# Mutating a minibinder against an archaeal nucleotidyl transferase domain protein

The target is a polymerase nucleotidyl transferase domain-containing protein from Archaea, possibly a single domain of it. All structures and binding effects described here are computed predictions, and none has been measured.

Target sequence: MMIIGEEIVKCIESNEEEIRNLYLNYASLITDKLEETLQNALISVLLFGSAARGEAEEGSDIDILIVTEKFGSEGRFEVFNAIEKDLKASEEYQELKDNKLGTLISPVPLTPSEVKNNPSILLDMVTDGIILYDVDDFIENKMKNLRKKLKKMGSKKIFLDNKRYFWDLKPDYKMGEVVVI

Starting 94-residue minibinder: MEVTVRVEVELSDDPERRLYLARAELLDPPDSGEAEWPLGAFSGDISPEEIARAYARRALGLAEDATDITVRVVEREERPGYTRYTYRARYRRR

Computed backbone of the complex, before any changes:
Amino acid sequence: MMIIGEEIVKCIESNEEEIRNLYLNYASLITDKLEETLQNALISVLLFGSAARGEAEEGSDIDILIVTEKFGSEGRFEVFNAIEKDLKASEEYQELKDNKLGTLISPVPLTPSEVKNNPSILLDMVTDGIILYDVDDFIENKMKNLRKKLKKMGSKKIFLDNKRYFWDLKPDYKMGEVVVI
Amino acid sequence: MEVTVRVEVELSDDPERRLYLARAELLDPPDSGEAEWPLGAFSGDISPEEIARAYARRALGLAEDATDITVRVVEREERPGYTRYTYRARYRRR
Repeated sequence: MMIIGEEIVKCIESNEEEIRNLYLNYASLITDKLEETLQNALISVLLFGSAARGEAEEGSDIDILIVTEKFGSEGRFEVFNAIEKDLKASEEYQELKDNKLGTLISPVPLTPSEVKNNPSILLDMVTDGIILYDVDDFIENKMKNLRKKLKKMGSKKIFLDNKRYFWDLKPDYKMGEVVVI
Repeated sequence: MEVTVRVEVELSDDPERRLYLARAELLDPPDSGEAEWPLGAFSGDISPEEIARAYARRALGLAEDATDITVRVVEREERPGYTRYTYRARYRRR
């Protein structure tokens, strides 16, 4: 008698790990190119979203947080334009294409000061983000502190389906209460 | 029998700090508990209707994937710094 349920669960977990590893390989290359270009200005790189969770599909974006002291003269996204040819020529890129996975980079470029102001995008990475580069544990410490605050407030994720969610930050909030995040 | 939940959702207008307050109230029978207004946050493309549906499910004790709830906006009010939405959610009990 075949044990179908257990084999299905094992296949799902193995597939997610394989997808995550493909994205980690590509994101590591992206990180190397960012470091070459930005050098001492680069503070942190973190992969998040469906790629970090192994849940990416065809058409999924590659969500990457970049923390840097400065941007190029043509805007926050200039560095990605500068490295695009090298990325698209890479074996890591082709591996994603061969597996019918999304390859479009969706960067979140922030300064350290902007990270310290707790933009809501940080909540998308606080539990599932994978740190690829981090000077002096800048983003690691930020994520640890945010996770501690979320736990103290009784915060929990509310799922809309098996992938999308938002945060119930303080379930017992009362009107007029001051909350420090 | 059909149960109605009123859900109020207030969304911050701040594009960098996407916060909400939500309150769900059973209308038949009325909720008698202490009033709570969950404070939450979201990023990405999450609508106030989706927030309202989630809190209606919670108020009714339903699973997160329950599909038999109809949700309709009853009122939309723009205020300084936020927008308030009032929804009616209906669910037929077995």

The binder's third strand lies along the target, with Trp37, Leu39 and Ala41 making backbone hydrogen bonds to the target stretch from Trp167 to Tyr173. Binder Tyr20, Ile46, Ile51, Ala54 and Tyr55 gather around target Phe166. From the binder's first helix, Glu50 and Arg58 form salt bridges with target Arg164 and Asp168, respectively. This is the first working design, and each candidate is built on and compared with the best design so far.

Candidate 1. Together, E16H, E50Y and Y55G are predicted to leave the binder holding the target far less tightly. No reliable pose emerges, so only the old contacts offer clues. Glycine removes a ring that lies against target Ile158 and Phe166 and may loosen the first helix, while tyrosine cannot replace the salt bridge to target Arg164. The individual effects cannot be separated.

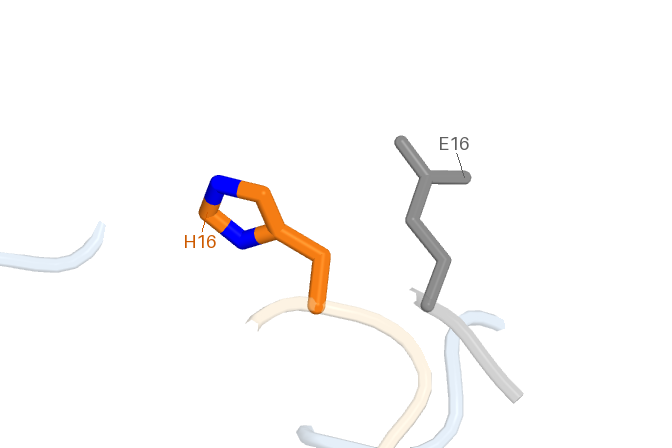
E16H is shown with the old side chain gray and the new one orange; target residues, blue in close-ups, are too distant to appear here. Dashes in these pictures mark polar contacts in a single prediction; the text follows the consensus of the predictions, so the two can differ.

Candidate 2. In mutant Y20R, predicted binding is greatly diminished. Binder Tyr20, on the second strand, rests against target Phe166 and hydrogen-bonds to the backbone of target Trp167. The mutant cannot be placed with confidence, which suggests that a flexible, charged side chain is a poor substitute for the ring.

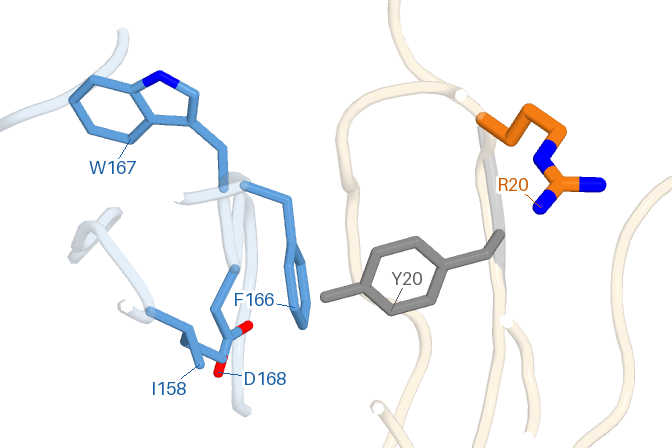
Y20R is laid onto the earlier design's pose, beside target Ile158, Phe166, Trp167 and Asp168.

Candidate 3. In terms of modelled binding, E16L puts the binder about on par with the working design, and it is not kept. This loop position bonds to target Ser120 through its backbone, which leucine does as readily as glutamate.

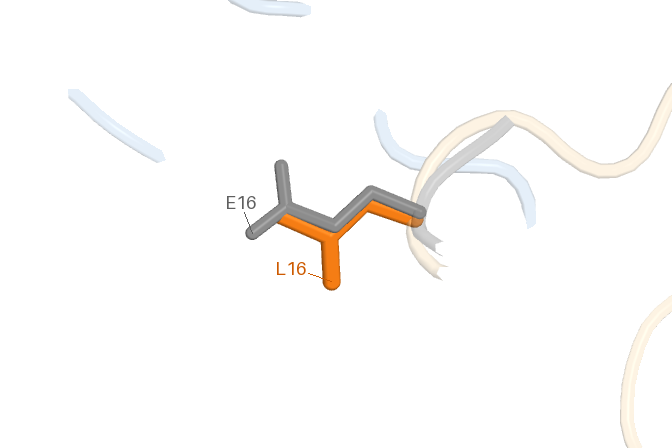
E16L is shown with no target residue near enough to draw.

Candidate 4. The E50Y variant's computed affinity is lower than the working design's. Tyrosine still touches target Leu160 but, being neutral, gives up the salt bridge with target Arg164, a likely cause of the decline. Binder Trp37 also loses its backbone bond to target Tyr173.

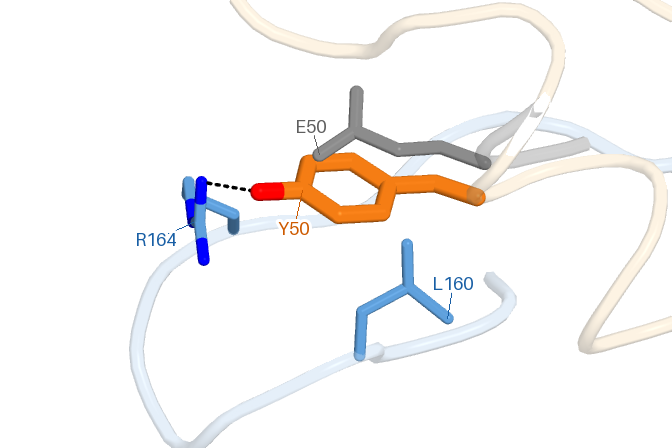
E50Y is shown with target Leu160 and Arg164.

Candidate 5. Owing to L21G, the modelled complex weakens sharply and has no dependable pose. Binder Leu21, on the second strand, normally meets target Tyr173 and Met175. Glycine offers them no hydrophobic side chain and may also make the strand less stable.

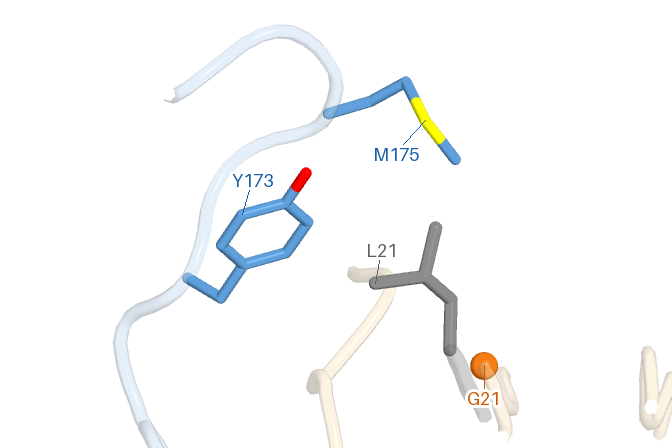
L21G is shown with target Tyr173 and Met175.

Candidate 6. Combining E50D, Y55A and E64M is expected to leave binding much looser. Aspartate preserves the salt bridge, and the new loop methionine reaches target Ile158. Alanine, however, gives up the tyrosine's contacts with target Ile158, Phe166 and Asp168. That makes Y55A the main suspect, although it is not tested alone.

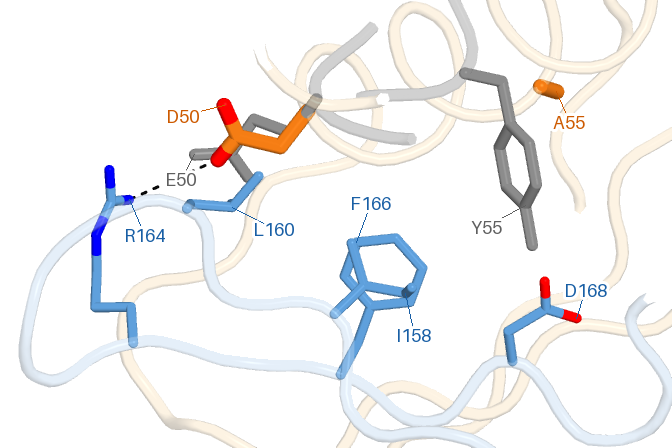
E50D and Y55A appear with target Ile158, Leu160, Arg164, Phe166 and Asp168.

Candidate 7. In the mutant carrying E16F, A41E and E64K, predicted binding is enhanced, and it becomes the working design. Binder Glu41 keeps the strand pairing with target Trp167 and extends beyond alanine's reach, touching target Leu123 and hydrogen-bonding to target Ser120. Binder Phe16 adds a backbone bond to that serine, while Lys64 makes no lasting contact. Binder Arg17 also settles against target Asn118 and Pro119. Fuller coverage of this patch plausibly explains the gain, but no single mutation can claim it.

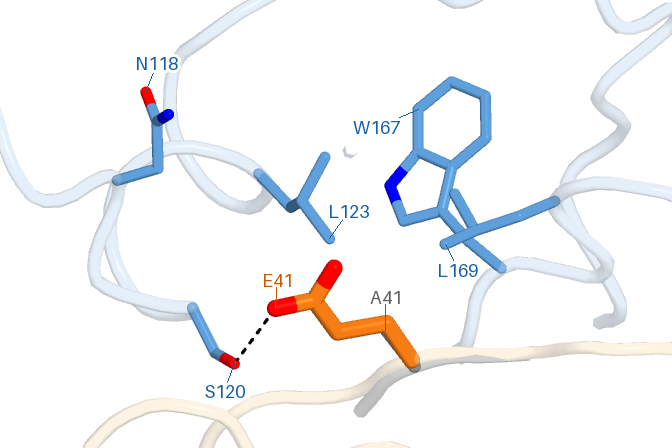
A41E appears with target Asn118, Ser120, Leu123, Trp167 and Leu169.

Candidate 8. For predicted binding, L21E makes the binder far inferior to the working design. Glutamate still touches target Tyr173 but not Met175, and binder Arg17 loses several contacts. Placing a charge in a hydrophobic site is probably costly, and binder Glu41 now also sits near the like charge of target Asp124.

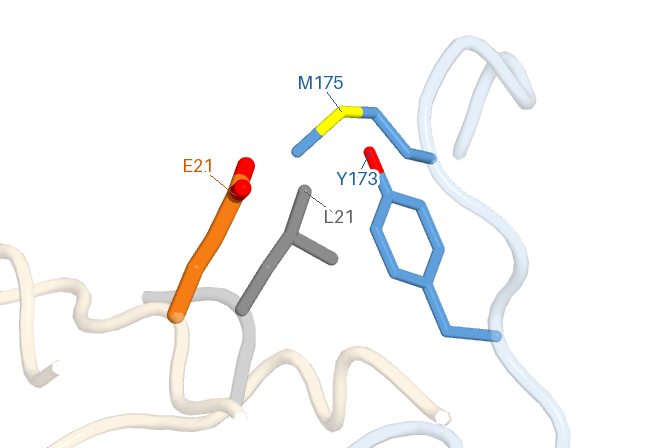
L21E is shown with target Tyr173 and Met175.

Candidate 9. With L21M, A54L and K64M, computed affinity is much lower. There is no trustworthy pose to show why. Binder Ala54 faces target Phe166 from the first helix, so leucine may crowd that site, though either methionine could contribute.

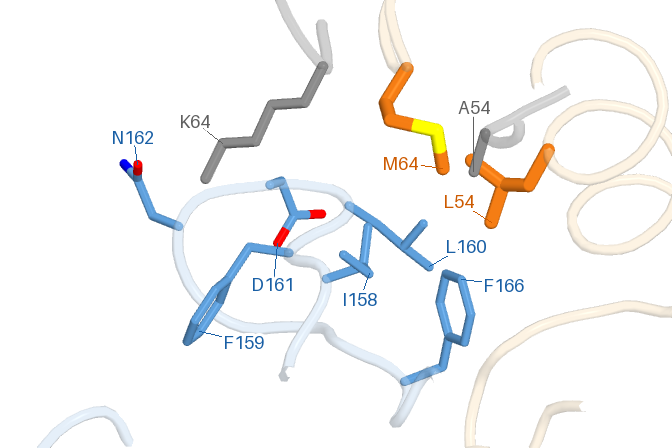
A54L and K64M appear with target Ile158 through Asn162 and Phe166.

Candidate 10. After W37H, the modelled complex stays about as strong as before, and the mutation is not adopted. Histidine maintains contact with target Met175, but the backbone bond to target Tyr173 and neighboring contacts with target Pro171 and Asp172 disappear. This end of the third strand seems tolerant of change.

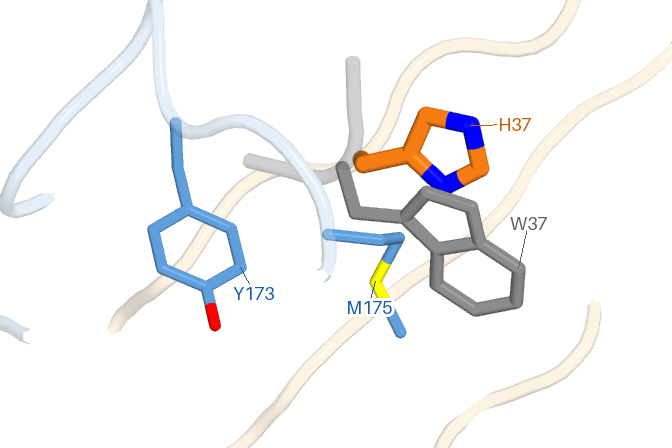
W37H is shown with target Tyr173 and Met175.

Candidate 11. I51Q is predicted to leave the binder gripping the target far more weakly. Binder Ile51, in the first helix, presses against target Phe166, and the mutant's placement is uncertain. A polar amide presumably suits this hydrophobic cluster poorly.

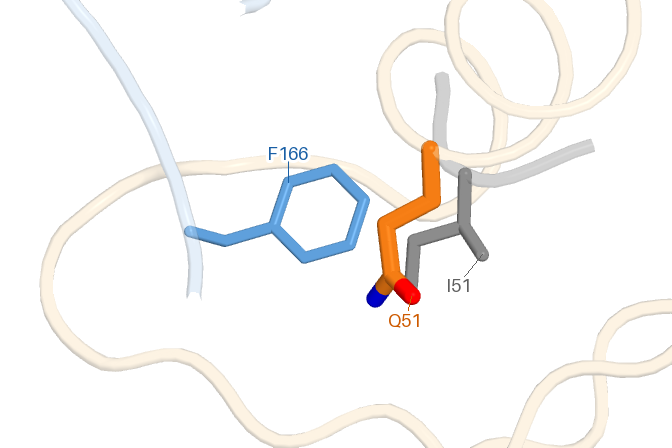
I51Q is shown with target Phe166.

Candidate 12. In mutant R17E, computed binding is severely diminished. The loop arginine lies against target Asn118 and Pro119 and hydrogen-bonds to the backbones of target Asn118 and Ile181. Glutamate, which is shorter and cannot donate such bonds, only grazes the surface. Binder Phe16 and Leu19 lose contacts too, suggesting that the arginine steadies this whole segment.

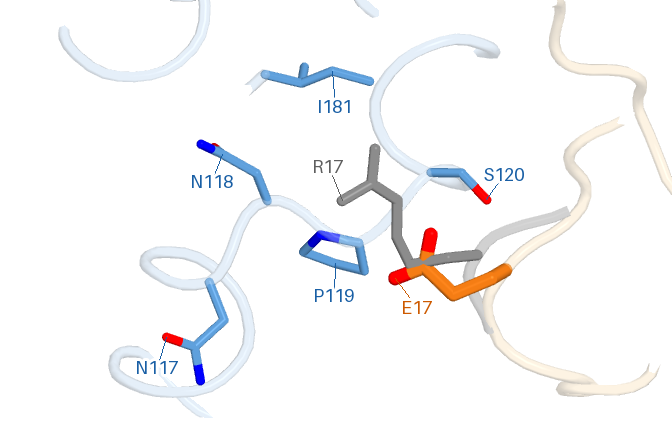
R17E appears with target Asn117 through Ser120 and Ile181.

Candidate 13. In terms of expected binding, L19M, D45N and Y55M make the binder far inferior to the working design. On the second strand, binder Met19 shifts from target Ile181 to Ser120, while loop residue Asn45 keeps its backbone bond to target Arg164. Binder Met55 touches target Phe166 but no longer Ile158 or Asp168. Either methionine may be responsible, and binder Arg17 loses its hydrogen bonds as well.

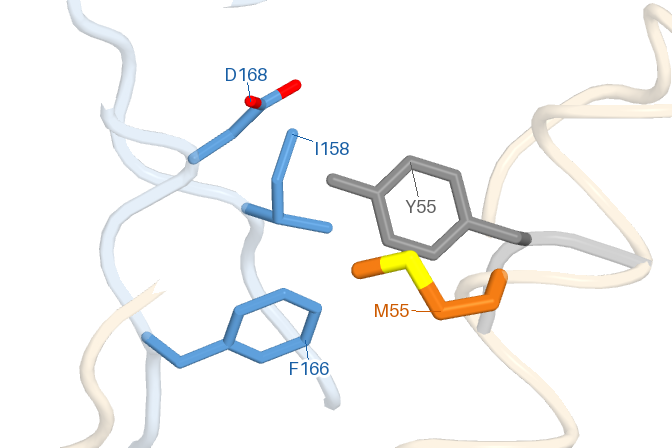
Y55M is shown with target Ile158, Phe166 and Asp168.

Candidate 14. The variant with R17K, Y20W and L39M has much lower predicted affinity. Without a credible pose, the cause stays open. Lysine may not reproduce arginine's hydrogen bonds, tryptophan may be too large beside target Phe166, and methionine may fit target Tyr173 less well than leucine does.

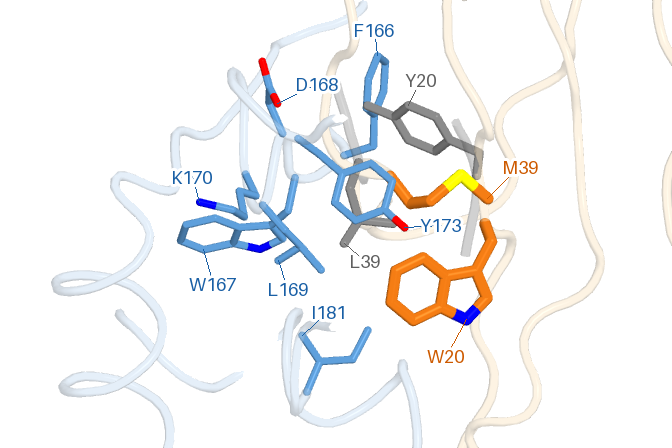
L39M and Y20W are laid onto the earlier design's pose, with target Phe166 through Lys170, Tyr173 and Ile181.

Candidate 15. Owing to P38A, the modelled complex strengthens, and this becomes the working design. Alanine gives up proline's contact with target Pro171 and only brushes target Tyr173. Binder Leu39 regains target Val179, but other interactions vanish, so the contacts do not readily explain the gain. Proline fits poorly in most strands, and replacing it may relax the third strand.

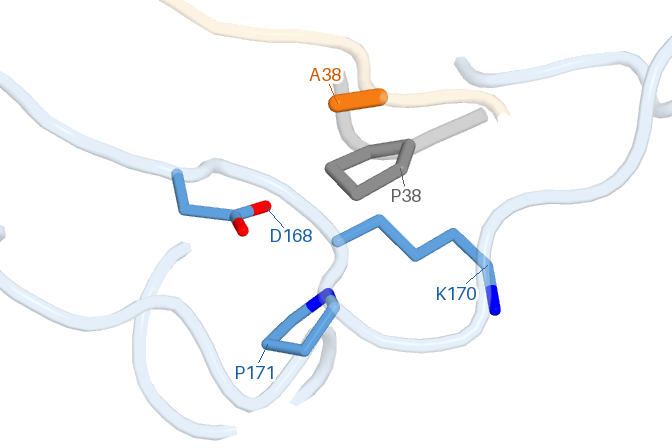
P38A is shown with target Asp168, Lys170 and Pro171.

Candidate 16. Together, F16Y, I46V and I51F are expected to leave the binder attached far less tightly. No convincing pose is found. Binder position 16 has tolerated other side chains, so suspicion falls on replacing the isoleucines beside target Phe166, where valine could leave a gap and phenylalanine could clash.

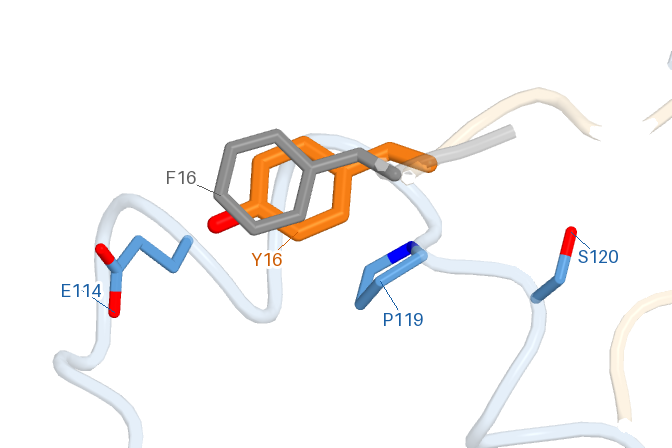
F16Y is laid onto the earlier design's pose, with target Glu114, Pro119 and Ser120.

Candidate 17. In the mutant combining R18K, L39F and E41F, predicted binding is greatly diminished. Binder Lys18 retains the loop's backbone bond to target Ser120, and both phenylalanines touch more of the target than their predecessors do. Yet the glutamate's hydrogen bond to that serine is gone, and binder Arg17 releases target Asn118. Added bulk apparently does not make up for these polar contacts.

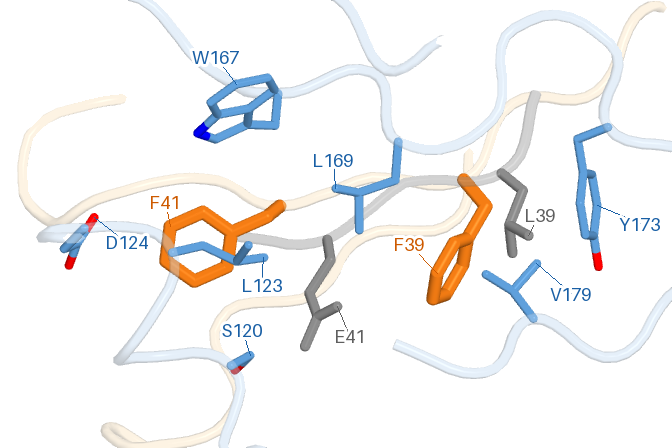
E41F and L39F appear with target Ser120, Leu123, Asp124, Trp167, Leu169, Tyr173 and Val179.

Candidate 18. With R17K, L21V and E41K, computed affinity is far below the working design's. Binder Lys41 gains a salt bridge with target Asp124 but lacks the hydrogen bond to target Ser120. Binder Lys17 leaves target Asn118 and Pro119, and the shorter Val21 scarcely reaches target Tyr173. These losses together seem to outweigh the new charge pair.

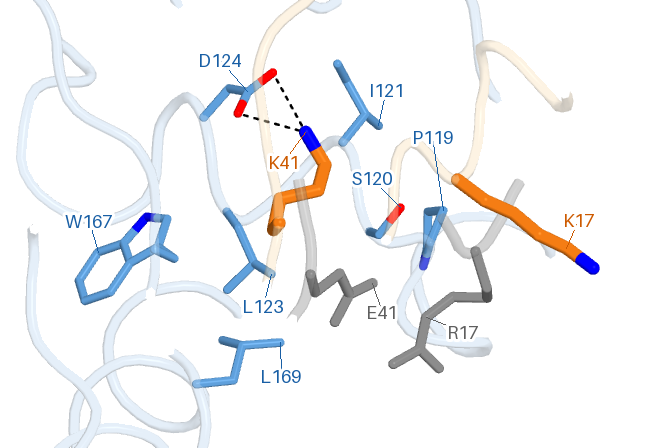
E41K and R17K appear with target Pro119, Ser120, Ile121, Leu123, Asp124, Trp167 and Leu169.

The best design is candidate 15, which carries E16F, P38A, A41E and E64K. Its interface is modelled with confidence, and it is predicted to bind far better than the starting design.

Final sequence: MEVTVRVEVELSDDPFRRLYLARAELLDPPDSGEAEWALGEFSGDISPEEIARAYARRALGLAKDATDITVRVVEREERPGYTRYTYRARYRRR

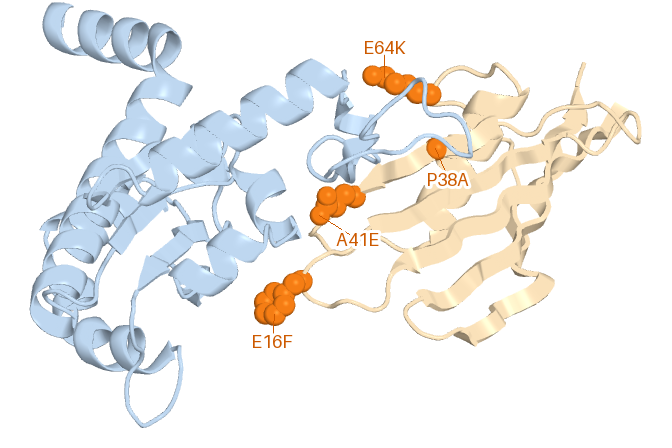
The final complex shows the target in pale blue and the binder in pale orange, with side chains changed from the start as orange spheres.

For this target, the predictions favor a close hydrophobic fit around target Phe166, supplied by binder tyrosines at 20 and 55, isoleucines at 46 and 51, and a small alanine at 54. They also favor binder leucines at 21 and 39 against target Tyr173, and a third strand that pairs with target Trp167 and Leu169 and has alanine rather than proline at 38.

Among the binder's polar residues, the preferred set is an acid at 50 facing target Arg164, arginine at 17 reaching target Asn118, and glutamate at 41 beside target Ser120, although that last choice is never tested alone. Binder positions 16 and 37 appear more forgiving. The predictions argue against putting charged or polar groups in the hydrophobic sites, cutting back their side chains, or trading established hydrogen bonds for bulk or a new salt bridge.